Side-chain swaps in a nanobody directed at a Bacteroidales nucleotidyltransferase

Target nucleotidyltransferase: MKRKKPIDRLKQILRNSYYSDIQVVLFGSEARGDARPDSDIDLLVIVDRDNITESERQEIVNPLFGVEFETGILINPIVVLKKQWEGMVTPFQERVMKEGVVL

Starting nanobody, numbered sequentially along the chain: EVQLVESGGGLVQAGESLRLSCAASGSVGFIDLMGWYRQPPGKQREGVAAITASDITWYAESVKGRFAISKANAKNTVYLQMNSLRPEDTAVYYCKVDIGNDAYWGQGTQVTVSS

Computed backbone of the complex, before any changes:
């Protein structure tokens, strides 16, 4: 990966026990290794819960947005429930499964 | 459908202040985050400030102590108070609103700071 500082910071955040039921998968140009310096970091956030509230969503994504302001690199999280993700058969799901890097 | 309208940009002298506004309209649900980003001439777009639904804020280091972000939830509006402006603050300023998995961007407002 060409931009280690934002990725290392994301990995640090994800070590918190709050994320024990959450898997984050890097995809897009950063995962493929062809990111330009101004490319966004695309994250799939898979939550192993039956549902999440708006407040829980905020708690999950807010620390990830913090990296954006620490590094100057846009962070684009897409949050899905694990059950929804496992039931998906779409070109998007296939691309993430092919190129994704679990953080 | 969400539409964002930025306003408040313009030409000012170094040391002066401006206040930007961004109003979200349309099918606005629960807003996770509202933020301001800027693109200086010939440079990449960069984050300036953001505020969450729970009023947690972030600022770029270059604007801390000079800029203040705030929001009016009833109006789905975010503001950026820009004090002690410098020529290097010259940029197109964009509003961004995150709702669920979607991000919406305004068209941008020009801020020009002359010495």
């Amino acid at each position: 990966m060409k931009r280690k500082k934002p990725i290392d910071r994301l990995k640090q955040i994800l070590r918190n026990s709050y994320y024990s039921d959450i898997q984050v998968v890097l995809f897009g140009s950063e995962a493929r290794g062809d990111a330009r310096p101004d490319s966004d970091i695309d994250l799939l956030v898979i939550v192993d819960r039956d549902n999440i509230t708006e407040s829980e969503r905020q708690e999950i994504v807010n620390p990830l947005f913090g990296v954006e302001f620490e590094t100057g690199i846009l962070i684009n999280p897409i949050v899905v429930l694990k059950k929804q993700w496992e039931g998906m058969v779409t070109p998007f799901q296939e691309r993430v499964m092919k190129e994704g890097v679990v953080l | 459908e969400v539409q964002l309208v930025e306003s408040g940009g313009g030409l000012v002298q170094a040391g002066e202040s401006l206040r930007l506004s961004c109003a979200a309209s349309g099918s606005v649900g629960f807003i996770d985050l509202m933020g301001w980003y800027r693109q200086p001439p010939g440079k990449q777009r960069e984050g300036v400030a953001a505020i969450t639904a729970s009023d947690i804020t972030w600022y770029a280091e270059s604007v801390k102590g000079r800029f203040a972000i705030s929001k009016a939830n009833a109006k789905n509006t975010v503001y950026l108070q820009m004090n002690s402006l410098r020529p290097e603050d010259t940029a197109v300023y964009y509003c961004k609103v995150d709702i669920g998995n979607d991000a919406y961007w305004g068209q941008g407002t020009q801020v020009t700071v002359s010495s």

All structures and changes in binding described here were predicted by computer, and none was measured.

Trial 1. A53K/G100S/N101H sent computed binding sharply down. In the starting nanobody, A53 in CDR2 grazed target Q58, while the G100 backbone and N101 in CDR3 hydrogen-bonded to target R57. N101 also touched target I78 and V79 and bonded to the V79 backbone. The variant could not be placed reliably, and the start remained the working design.

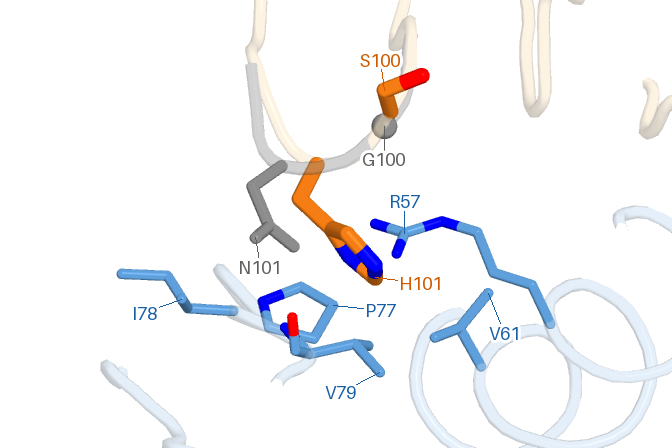
N101H and G100S overlaid on the earlier pose near target R57, I78 and V79, with old side chains gray, new ones orange and target residues blue. Here and below, any dashes link polar atoms that lie close in one sampled model; the text goes by what most predictions agree on, which may be fewer bonds.

Trial 2. With D32N/D98K/G100D, computed binding fell steeply. Binder D32 in CDR1 had formed a salt bridge with target R57 and hydrogen bonds to target Q58, and D98 in CDR3 had brushed target F65. All three swaps altered charge, but without a dependable pose their effects could not be separated.

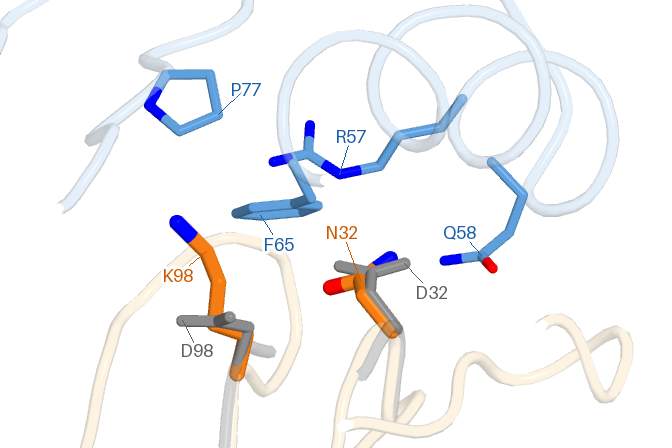
D98K and D32N overlaid on the earlier pose beside target R57, Q58 and F65.

Trial 3. F30Y/G100L/N101L produced a large drop in computed binding. Binder F30 in CDR1 had rested against target E54 and Q58. The new arrangement was uncertain, although leucine could not have reproduced the side-chain hydrogen bonding of binder N101.

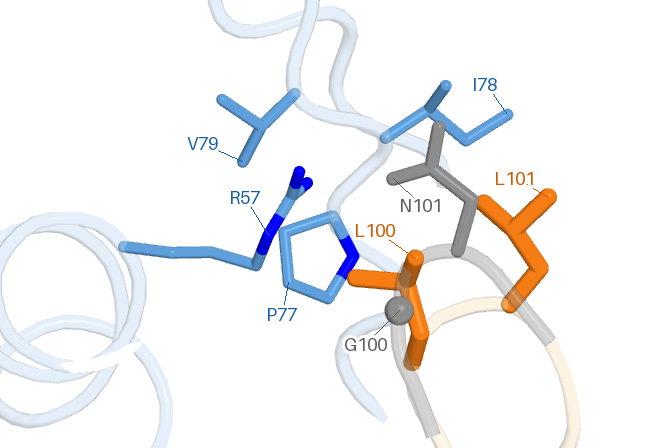
N101L and G100L near target R57, I78 and V79.

Trial 4. Computed binding went down with F30M. The methionine only skimmed target Q58 and lost target E54. Binder D32 also gave up its backbone hydrogen bond to Q58, and binder W58 its contact with target F65. A rigid ring may have seated CDR1 better than a flexible chain.

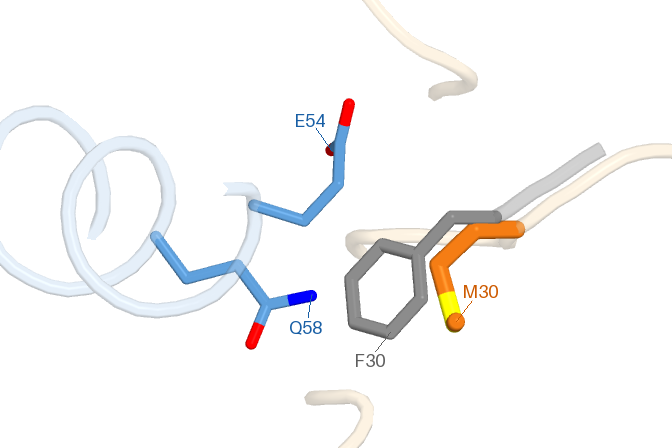
F30M beside target E54 and Q58.

Trial 5. S54A/W58L/N101S lowered computed binding greatly, leaving no credible pose. In CDR2, binder S54 had lightly touched target Q58 and N62, while binder W58 had covered target N62, F65, G66 and F69. Shrinking both W58 and N101 plausibly weakened separate patches, but no swap could be singled out.

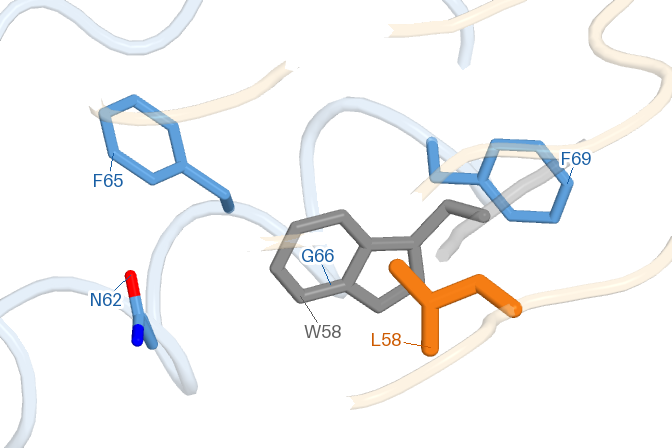
W58L facing target N62, F65, G66 and F69.

Trial 6. L33Y left computed binding about level. This CDR1 tyrosine lay against target F65, as leucine had. Binder D32, A53 and S54 gained contacts with target R57, Q58 and N62, respectively, while framework Y37 lost packing against target E68 and F69, and framework Q44 against target D38. Gains and losses apparently cancelled, and the swap was not kept.

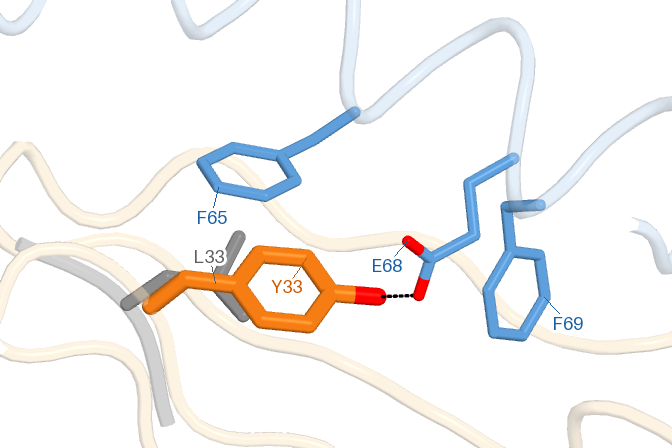
L33Y near target F65, E68 and F69.

Trial 7. D32E brought computed binding down. Glutamate preserved the charge that had paired with target R57, yet the variant had no well-defined pose. Its extra carbon may have fitted poorly between target R57 and Q58.

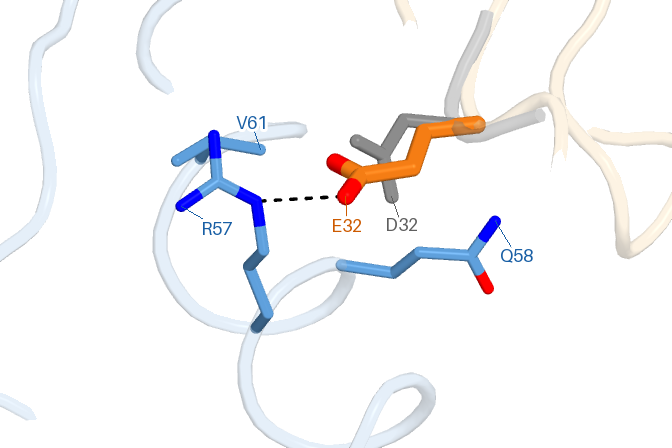
D32E beside target R57, Q58 and V61.

Trial 8. Under F30D, computed binding declined. The aspartate still touched target E54, but it and binder D32 now both held negative charges near that glutamate. D32 also lost its backbone hydrogen bond to target Q58. Repulsion probably added to the cost of removing the ring.

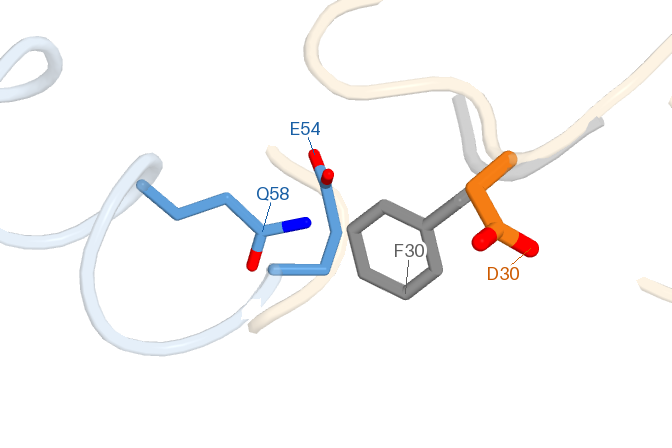
F30D next to target E54 and Q58.

Trial 9. A53V alone cut computed binding sharply. The binder's alanine had made only glancing contact with target Q58, and the variant's placement was unreliable, so the contacts offered no explanation. A branched side chain may have crowded the site or disturbed CDR2.

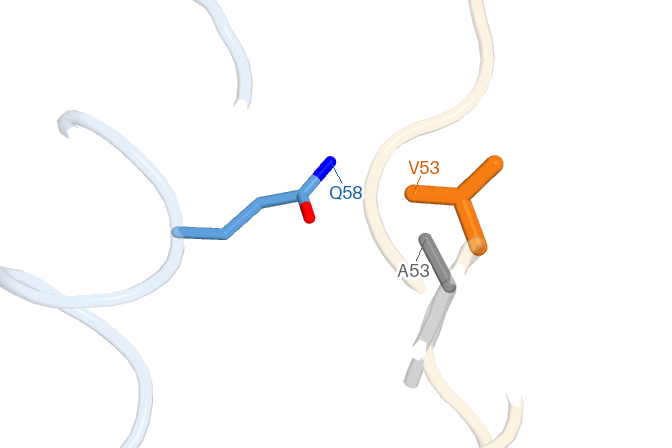
A53V near target Q58.

Trial 10. Computed binding dropped far with N101L, and no trustworthy pose emerged. Leucine is close to asparagine in size but lacks its amide. The result suggested that the binder's hydrogen bonds to target R57 and the V79 backbone mattered more here than hydrophobic contact with target I78 and V79.

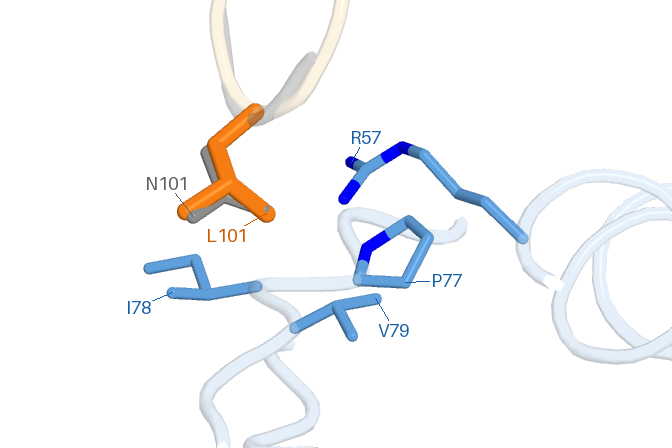
N101L overlaid on the earlier pose near target R57, I78 and V79.

Trial 11. W58N drove computed binding far down. The complex was poorly defined, but a small polar side chain seemed unlikely to replace the binder tryptophan's broad cover over target F65, G66 and F69.

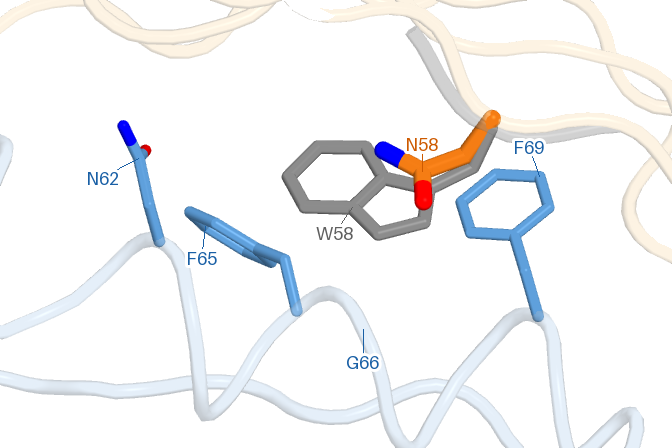
W58N overlaid on the earlier pose at target N62, F65, G66 and F69.

Trial 12. For W58V, the fall in computed binding was large, again without a settled pose. Valine preserved hydrophobic character, so this binder position appeared to need the size and flat face of tryptophan as well.

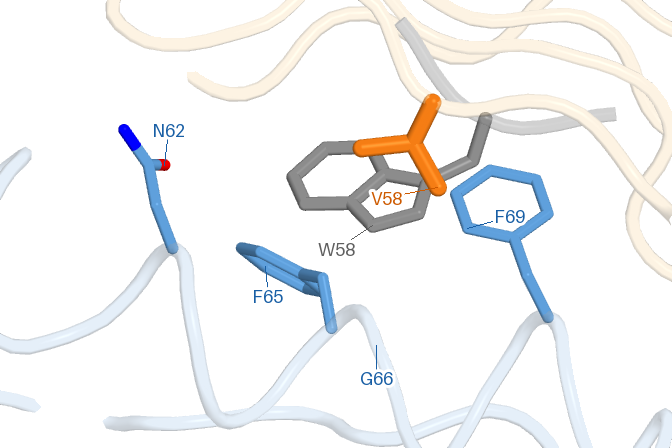
W58V opposite target N62, F65, G66 and F69.

Trial 13. D32N/G100D/N101Q made little difference to computed binding, though the contacts shifted. Binder N32 lay against target F65, D100 had no stable partner, and Q101 only brushed target L74 and N76 through I78. These positions lost their bonds to target R57, and binder Y37 lost target E68 and F69. Binder D98 approached the like-charged E68. New contacts from binder L33 to E68 and binder S54 to target N62 may have compensated. The working design was unchanged.

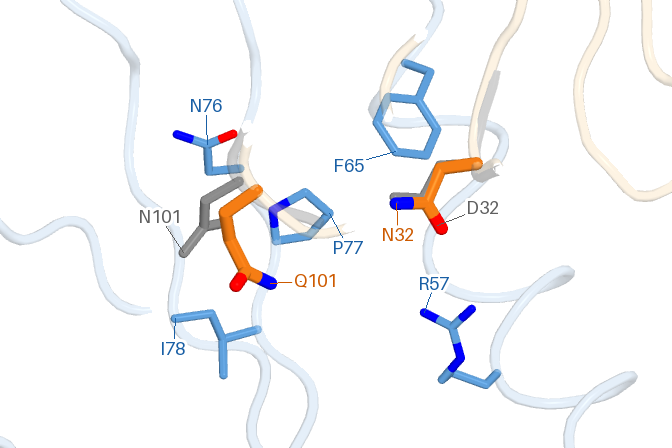
N101Q and D32N near target R57, F65 and I78, with the old binder overlaid on the new pose.

Trial 14. D32N/A50H/T52I took computed binding steeply down and gave no convincing pose. In CDR2, binder A50 had touched target F69, and binder T52 target N62. Since D32N had been tolerated in trial 13, crowding from the larger CDR2 residues was possible, though unproven.

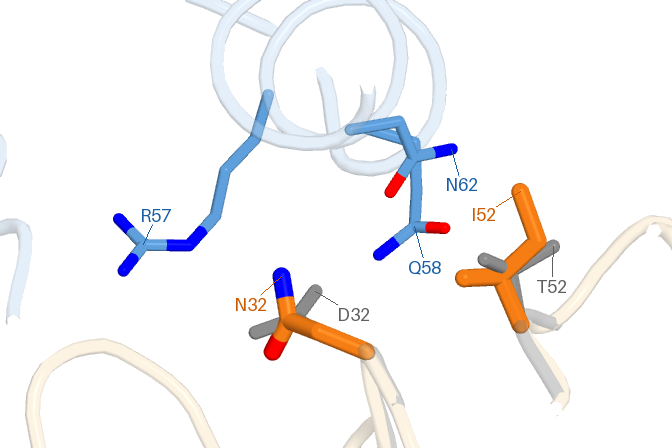
D32N and T52I overlaid on the earlier pose near target R57, Q58 and N62.

Trial 15. Computed binding went up with D98N. The asparagine settled against target F65, which aspartate had only grazed, although binder D32 lost its backbone hydrogen bond to target Q58. A neutral amide is probably easier than a carboxylate to bury beside an aromatic ring. This variant became the working design.

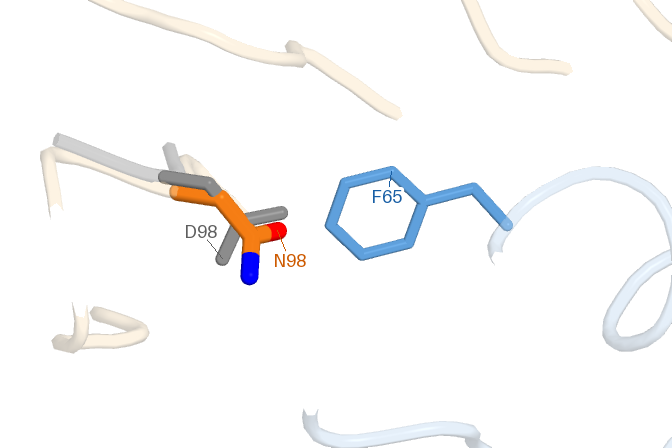
D98N beside target F65.

Trial 16. D32S/L33F/T52D, added to D98N, raised computed binding. Binder D32 had paired with target R57 but also sat near the like-charged E54; S32 instead made a backbone hydrogen bond to target N62. Binder F33 reached target N62 and F69 as well as F65, and binder D52 turned simple contact with N62 into a hydrogen bond. Binder A53 and S54 gained hydrogen bonds to target Q58, while binder G100 lost its bond to R57. Wider aromatic packing and the new polar network may both have helped. All three swaps entered the working design.

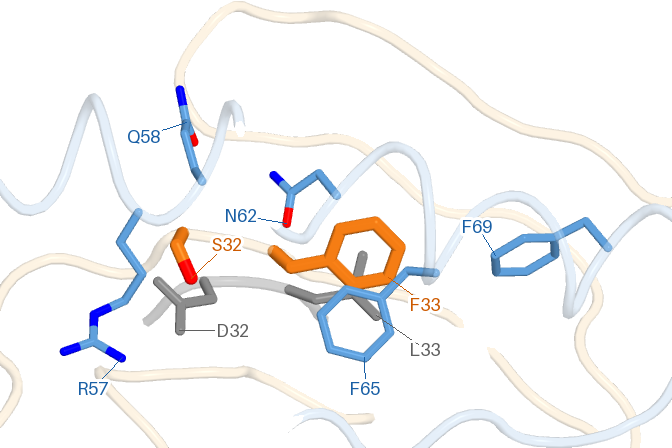
L33F and D32S among target R57, Q58, N62, F65 and F69.

Trial 17. D52G caused a large fall in computed binding. Glycine hardly reached target N62, and binder S54 lost its hydrogen bond to target Q58. The aspartate therefore seemed both to engage N62 and to steady CDR2, and it was retained.

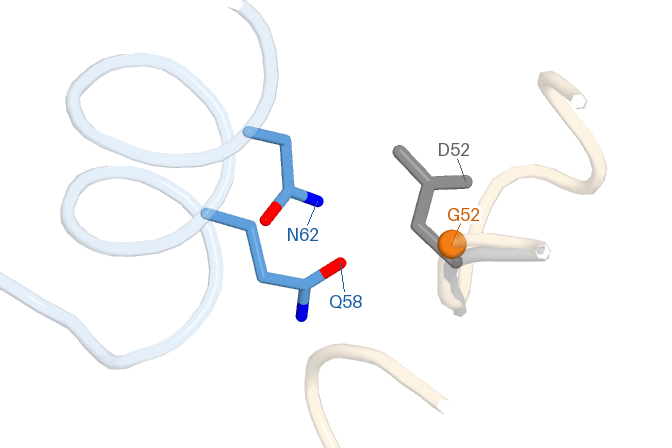
D52G near target Q58 and N62.

The best design overall, from trial 16, carried D32S/L33F/T52D/D98N. Its computed binding was far above that of the start, and its interface was predicted with moderate confidence.

Final nanobody: EVQLVESGGGLVQAGESLRLSCAASGSVGFISFMGWYRQPPGKQREGVAAIDASDITWYAESVKGRFAISKANAKNTVYLQMNSLRPEDTAVYYCKVNIGNDAYWGQGTQVTVSS

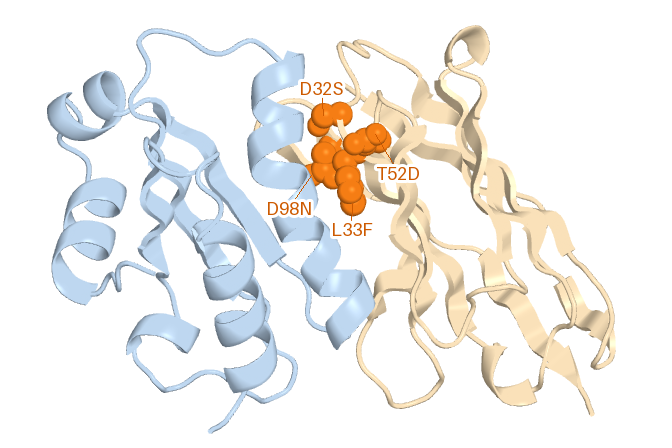
The final complex, with the target pale blue, the binder pale orange and side chains differing from the start shown as orange spheres.

For this target, the predictions favored broad aromatic cover of the helical patch around F65 and F69, supplied by binder W58 and F33, with neutral N98 against F65. They favored hydrogen bonds to target N62 from binder D52 and the S32 backbone, and to target Q58 from binder S54 and the A53 backbone. Binder F30 lay against target E54, and the N101 amide linked target R57 and the V79 backbone. Framework Y37, Q44 and W105, never varied, completed the interface around target D38, E68, G72 and L74. The salt bridge from binder position 32 to target R57 was dispensable in combination with other swaps.

The predictions argued against smaller side chains at binder position 58, methionine or aspartate at 30, glutamate at 32, glycine at 52, valine at 53 and leucine at 101.